Client: How does a nanobody grip a patch made largely of methionines, aromatic rings and prolines, with polar groups scattered among them? The target is a limonene-1,2-epoxide hydrolase domain-containing protein from Actinomycetota.

Target sequence: MSSPVDVVRHFCALMEQRDAEALRPLLAEGAVYQNVGMPAFTGPDAIVENMAAQFAMFPDAYAFEIVNLASDGSVVLTERLDYIQAPDGSKPAIPVMGTFVVDDEGRITRWTDYFDLNLIMKLMQGEDISALVPATA

Starting nanobody: QLQLVESGGGLVQPGGSLRLSCEASGFTLKYSILYWYRQAPGKQRELVAFIMFPYFIVYADSVKGRFTISRDNAKNTVYLQMNSLRPEDTAIYYCAKGDPGSPKLSLYWGKGTPVTVSS

Predicted complex (target, then binder):
Amino acid sequence: MSSPVDVVRHFCALMEQRDAEALRPLLAEGAVYQNVGMPAFTGPDAIVENMAAQFAMFPDAYAFEIVNLASDGSVVLTERLDYIQAPDGSKPAIPVMGTFVVDDEGRITRWTDYFDLNLIMKLMQGEDISALVPATA
Amino acid sequence: QLQLVESGGGLVQPGGSLRLSCEASGFTLKYSILYWYRQAPGKQRELVAFIMFPYFIVYADSVKGRFTISRDNAKNTVYLQMNSLRPEDTAIYYCAKGDPGSPKLSLYWGKGTPVTVSS
């Protein structure tokens, strides 16, 4: 049986495939996905539909790069760079802290992401945010 | 061809409400980043709000709690519900579309709809 860390690493890696149905087997029936500050999505159908829309919006690249990870039992905490590929070849990224809870059957029951909405606003206005995000090693 | 047509602007008293509409054609609204901007006389255009996919919504601090962006994918229309209007909300309001997969500010603009908040 996969560990909670293995489940979360696999879930994040699947984002590069941009196939929302591939996420469904990793989601518990009552799974809750929430970007803090926004309404939550409950259940695999709602989560998969939301992810399909996100993948369609960013067709060139979409990735969850795990920078650091820690776990305590069923809880997995991730520091990530979540990014898309721009037409000029750059990969603008948003730093995200994401938490997951994985049940005994290896399925995600809770997925909560924390990030700075002001950073998203700057990015969408065309600002270069590279000086405002953590450097990667 | 690609078009964005705003409507619903007008004259309203302070404390009043207006609902702006932006009807899109020539592209699928569901998979696009849609914006509301405004430009007051003598000022630069400023971002009011944007929406990506169903519930990824961001507001400028000046309108947070008073304005609500939403969309109806079946009608290919995005809305801006403006409540508790103030004289400083007076501006021409523009709907705009961003390109998927690019964070660069390369927007397609609607014609604009004027909003006047005055006694």

Consultant: It has to cover the greasy surface without leaving buried polar groups unpaired. The structures and binding outcomes here are all predictions, with no measurements behind them. Numbering runs sequentially along each chain, not by an antibody scheme. Each round starts from the best design so far, the incumbent, and is compared with it.

Client: What does Y59W do in CDR2?

Consultant: Predicted binding is essentially unchanged, so the incumbent stays. Tyrosine only grazes target M121, and the larger tryptophan does no more, while binder F50 loses its packing on that methionine. Position 59 seems too peripheral for a bigger ring to help.

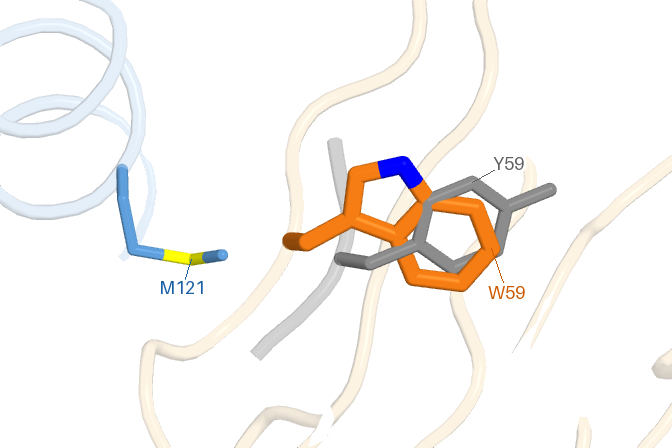
Y59W beside target M121, with the old side chain in gray, the new one in orange and the target in blue. Dashes in these pictures mark polar contacts in a single prediction; the text goes by what most predictions agree on, which may be fewer bonds.

Client: And K104P, in CDR3?

Consultant: That is a predicted gain, and it is carried forward. Lysine brushes target G126, whereas proline lies lightly against target P87 and D88. Binder framework residue L47 also picks up target M124. Proline's own contacts are slight, so it may help by restricting the loop's shape.

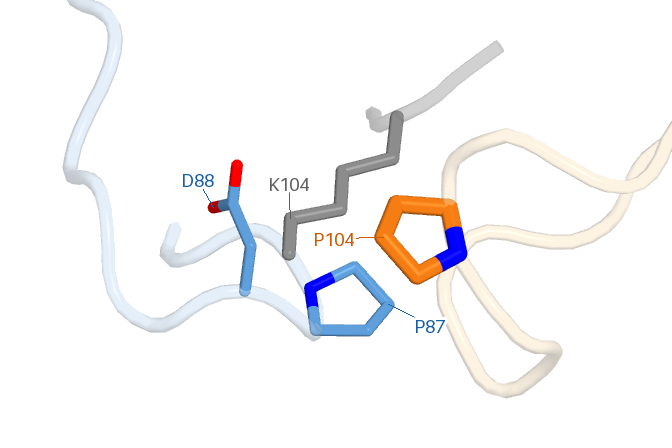
K104P near target P87 and D88, with the old binder laid onto the new pose.

Client: What about the opposite exchange in CDR2, P54K?

Consultant: It scores above the incumbent and replaces it. Proline hardly reaches target F41 and N50, but lysine rests against F41, although binder M52 loses target M57. Lysine's long hydrocarbon stem can cover an aromatic ring while its charge stays in water, which may be the benefit here.

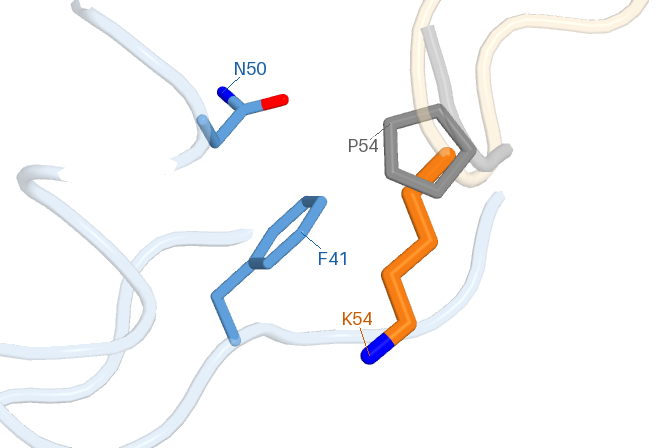
P54K with target F41 and N50.

Client: How does G98S fare in CDR3?

Consultant: It scores about level and is not kept. Neither residue makes a lasting contact with the target, and binder P104 loses some packing on target P87 at no evident cost. A small side chain appears to be tolerated here.

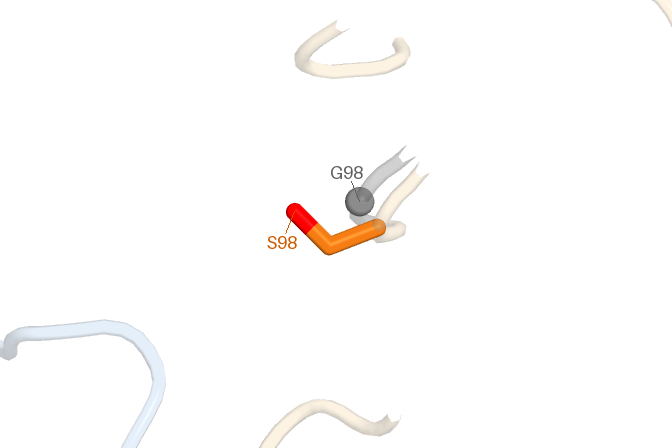
G98S, with no target residue close enough to be drawn.

Client: Suppose F50W, Y59L and G101S come together.

Consultant: The predicted loss is large, and the incumbent stands. In the incumbent, binder F50 sits against target I120, M121 and M124, Y59 skims target M121, and G101 makes a backbone-to-backbone hydrogen bond with target M57. The variant cannot be placed reliably, so its contacts are unknown. Tryptophan might crowd the target helix, or serine might distort CDR3, but this round cannot separate the edits.

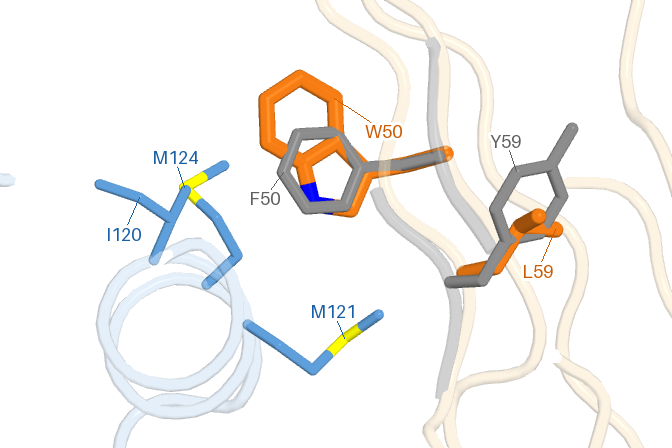
F50W and Y59L with target I120, M121 and M124, the variant laid onto the earlier design's pose.

Client: What happens with F53T in CDR2?

Consultant: Predicted binding is improved, making this the incumbent. Phenylalanine lies across target A53, Q54, M57 and F58, while threonine instead forms a hydrogen bond with target N50. Elsewhere, binder Y31, I33 and M52 gain packing on target A56, F58 and M57 respectively, and binder L47, Y55 and F56 lose target M124, P39 and I120. A small hydroxyl-bearing residue plausibly satisfies the target's amide and lets the neighbouring loops settle differently.

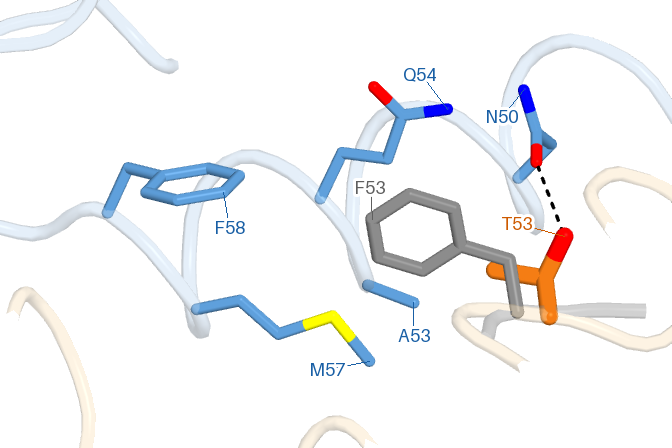
F53T among target N50, A53, Q54, M57 and F58.

Client: And the combination of Y31V, F56H and P104Y?

Consultant: It scores far below the incumbent and is dropped. Beforehand, binder Y31 in CDR1 covers target A53 and A56, binder F56 nestles against target N35, M38 and F115, and P104 just reaches target M124. No dependable pose emerges afterwards. Histidine may be too polar for that mostly greasy recess, and tyrosine gives up proline's rigidity, but no single edit can be blamed.

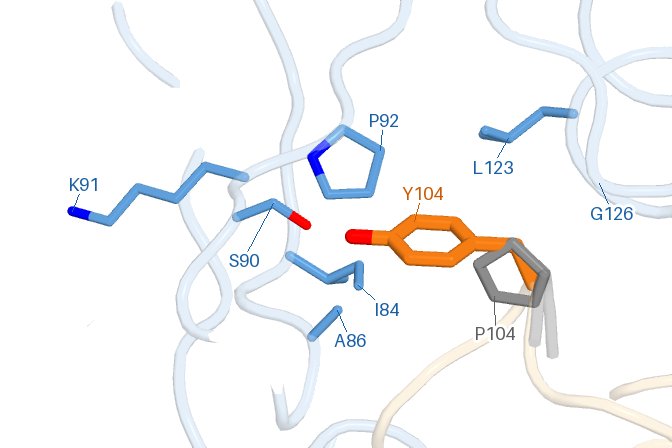
P104Y with nearby target residues including I84, A86, P92 and L123, the variant laid onto the earlier design's pose.

Client: What does Y31K do by itself?

Consultant: It is predicted to destabilize the complex substantially, so tyrosine stays. The ring's packing on target A53 and A56 gives way to a glancing contact between lysine and target M57, though binder P100 gains target A56. A long, charged chain is probably a poor cover for two alanines on a helix.

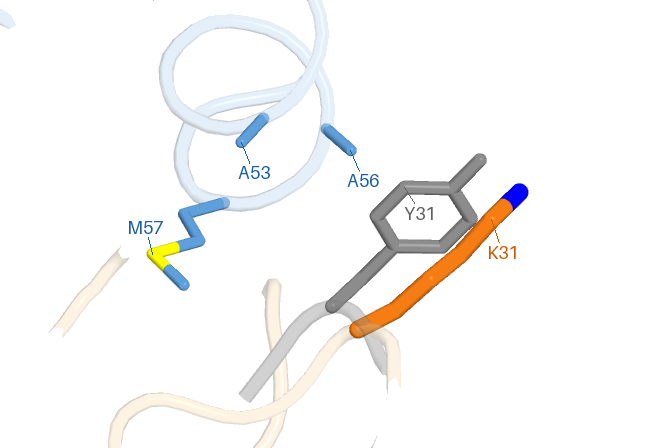
Y31K with target A53, A56 and M57.

Client: How about Y55G in CDR2?

Consultant: Predicted binding is sharply reduced, and the edit is discarded. Tyrosine leans on target F41, A46 and N50, whereas the glycine variant has no trustworthy placement. Glycine removes the whole packing surface and loosens the backbone, and either effect could matter.

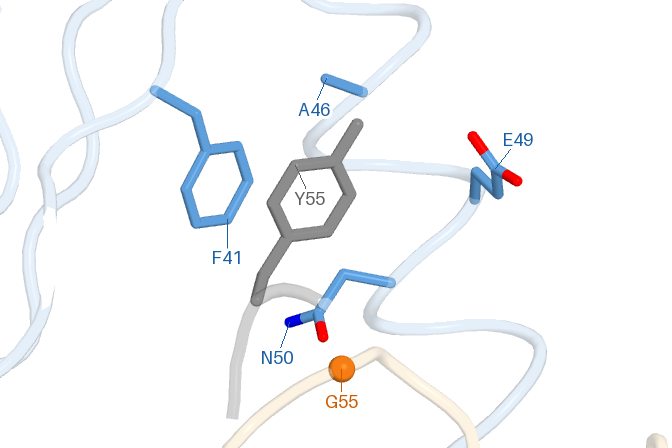
Y55G with target F41, A46, E49 and N50, the variant laid onto the earlier design's pose.

Client: Back in CDR1, what comes of Y31M?

Consultant: It is far inferior by the score, and the incumbent holds. Methionine keeps target A56 but lets go of target A53. Binder P103 and P104 gain target P87 and M124 respectively, while binder I33 loses M124. Since methionine is neutral, charge cannot explain both this and the lysine result. Long, flexible chains may suit the spot poorly, though the contacts hardly account for so large a drop.

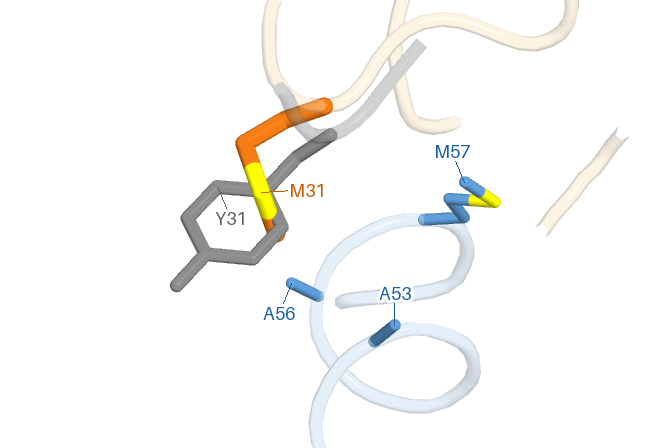
Y31M with target A53, A56 and M57.

Client: What if CDR2 takes T53P, Y55G and I57A at once?

Consultant: The result is a large predicted loss, and none of them is kept. In the incumbent, T53 hydrogen-bonds to target N50, Y55 meets target F41, A46 and N50, and I57 grazes target M38. The variant's pose is too uncertain to read. Proline lacks threonine's hydroxyl, but Y55G alone already causes a large loss, so we learn little about its companions.

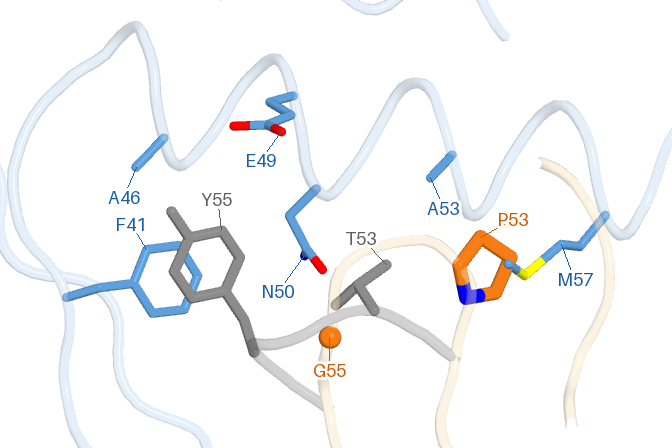
Y55G and T53P with target residues including F41, N50, A53 and M57, the variant laid onto the earlier design's pose.

Client: And V58F, further along CDR2?

Consultant: That scores far below the incumbent, so valine remains. Valine fits against target L117 and M121, and with phenylalanine there is no convincing bound arrangement. I infer that the space beside this helix is too tight for a ring.

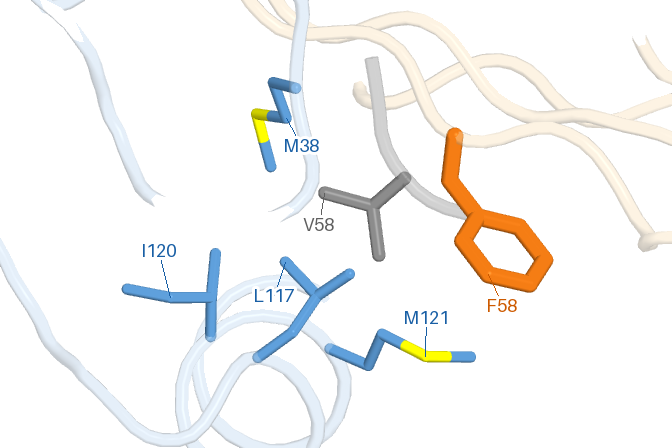
V58F with target M38, L117, I120 and M121.

Client: What does I57L do next door?

Consultant: It leaves predicted binding about the same and is not adopted. Both isomers make only marginal contact with target M38, so the branching of this side chain seems to matter little.

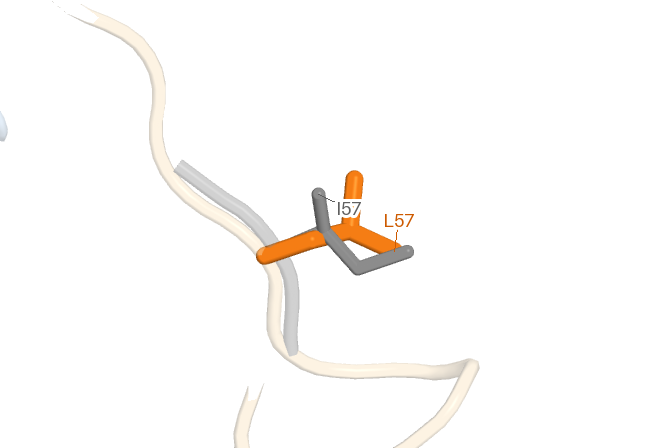
I57L, with no target residue near enough to be shown.

Client: How do Y31N, I57A and S102G fare together?

Consultant: They are predicted to stabilize the complex, and all three enter the incumbent. Binder N31 keeps target A56 while giving up target A53, and binder A57 brushes target M38 much as isoleucine does. Where serine only skims target P87, G102 comes lightly against target M57, F58, I84, P87 and M124.

Binder T53 also adds packing on target A53, Q54 and M57, although binder I33 and M52 lose M57, and Y55 loses its packing on target N50. Three smaller residues may let the loops seat more closely, but the credit belongs to the set.

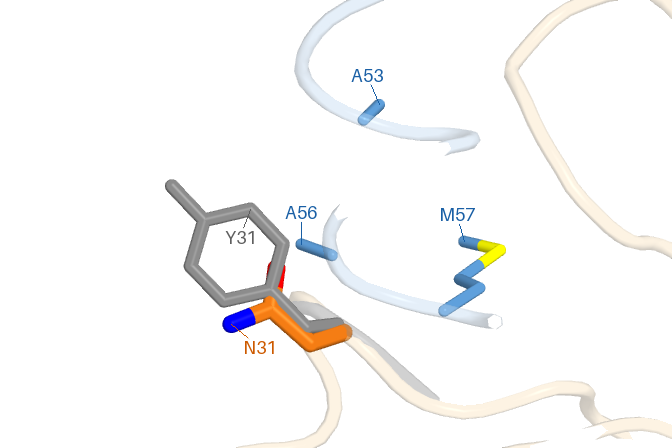
Y31N with target A53, A56 and M57.

Client: What is the effect of F56L in CDR2?

Consultant: Predicted binding is reduced, and phenylalanine is retained. Its ring lies against target M38 and F115, whereas leucine contacts target Q54 instead. Binder I33 and M52 regain target M57, and M52 adds target Q54, but binder T53 loses both. That reshuffling apparently cannot replace a ring set between a methionine and another aromatic residue.

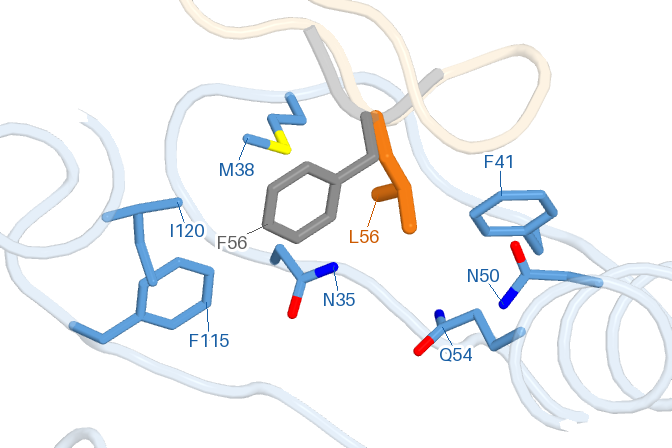
F56L with target residues including M38, Q54 and F115.

Client: And G101S on its own, in CDR3?

Consultant: It is inferior by the score, so glycine stays. The backbone hydrogen bond to target M57 disappears, and serine finds no stable contact in its place. Binder P103 also loses target L123, while binder L47 gains target M124. Glycine probably permits a backbone shape that the bond needs. This edit may therefore contribute to the earlier loss alongside F50W and Y59L.

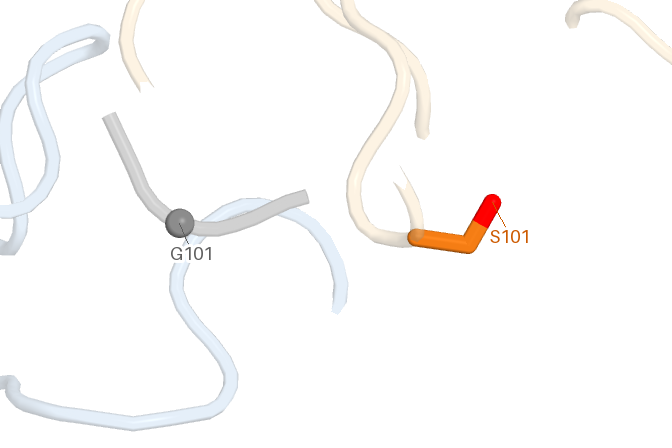
G101S, with the old binder laid onto the new pose and no target residue close enough to be drawn.

Client: Which design is best overall?

Consultant: The one carrying Y31N, F53T, P54K, I57A, S102G and K104P. It scores far above the start, and its interface is predicted with confidence.

Final nanobody: QLQLVESGGGLVQPGGSLRLSCEASGFTLKNSILYWYRQAPGKQRELVAFIMTKYFAVYADSVKGRFTISRDNAKNTVYLQMNSLRPEDTAIYYCAKGDPGGPPLSLYWGKGTPVTVSS

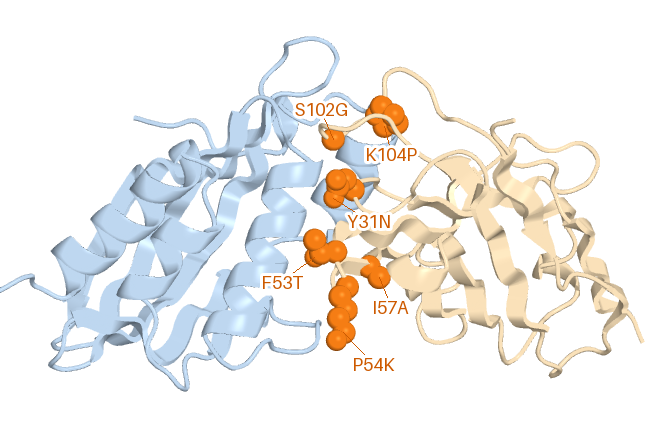
The whole final complex, with the target in pale blue, the binder in pale orange and the side chains that differ from the start as orange spheres.

Client: So what does this target want from a binder?

Consultant: The predictions favor broad hydrophobic cover, centred on CDR2. Binder F50 lies on target I120, M121 and M124, flanked by binder I33, L47 and M52. Single edits support aromatic rings at binder 55, against target P39 and F41, and at binder 56, against target M38 and F115, along with a compact valine at binder 58, beside target L117 and M121. In CDR3, P100, P103 and L105 extend the cover to target P59, L123 and P87.

For polar anchors, they favor threonine at binder 53, bonding to target N50, and glycine at binder 101, bonding to the backbone of target M57. Lysine at binder 54 and proline at 104 each bring a predicted gain, while the smaller residues at 31, 57 and 102 are supported only as a group. On the binder, the predictions argue against long, flexible chains at 31, removing the rings at 55 or 56, a bulky ring at 58, and even a side chain as small as serine's at 101.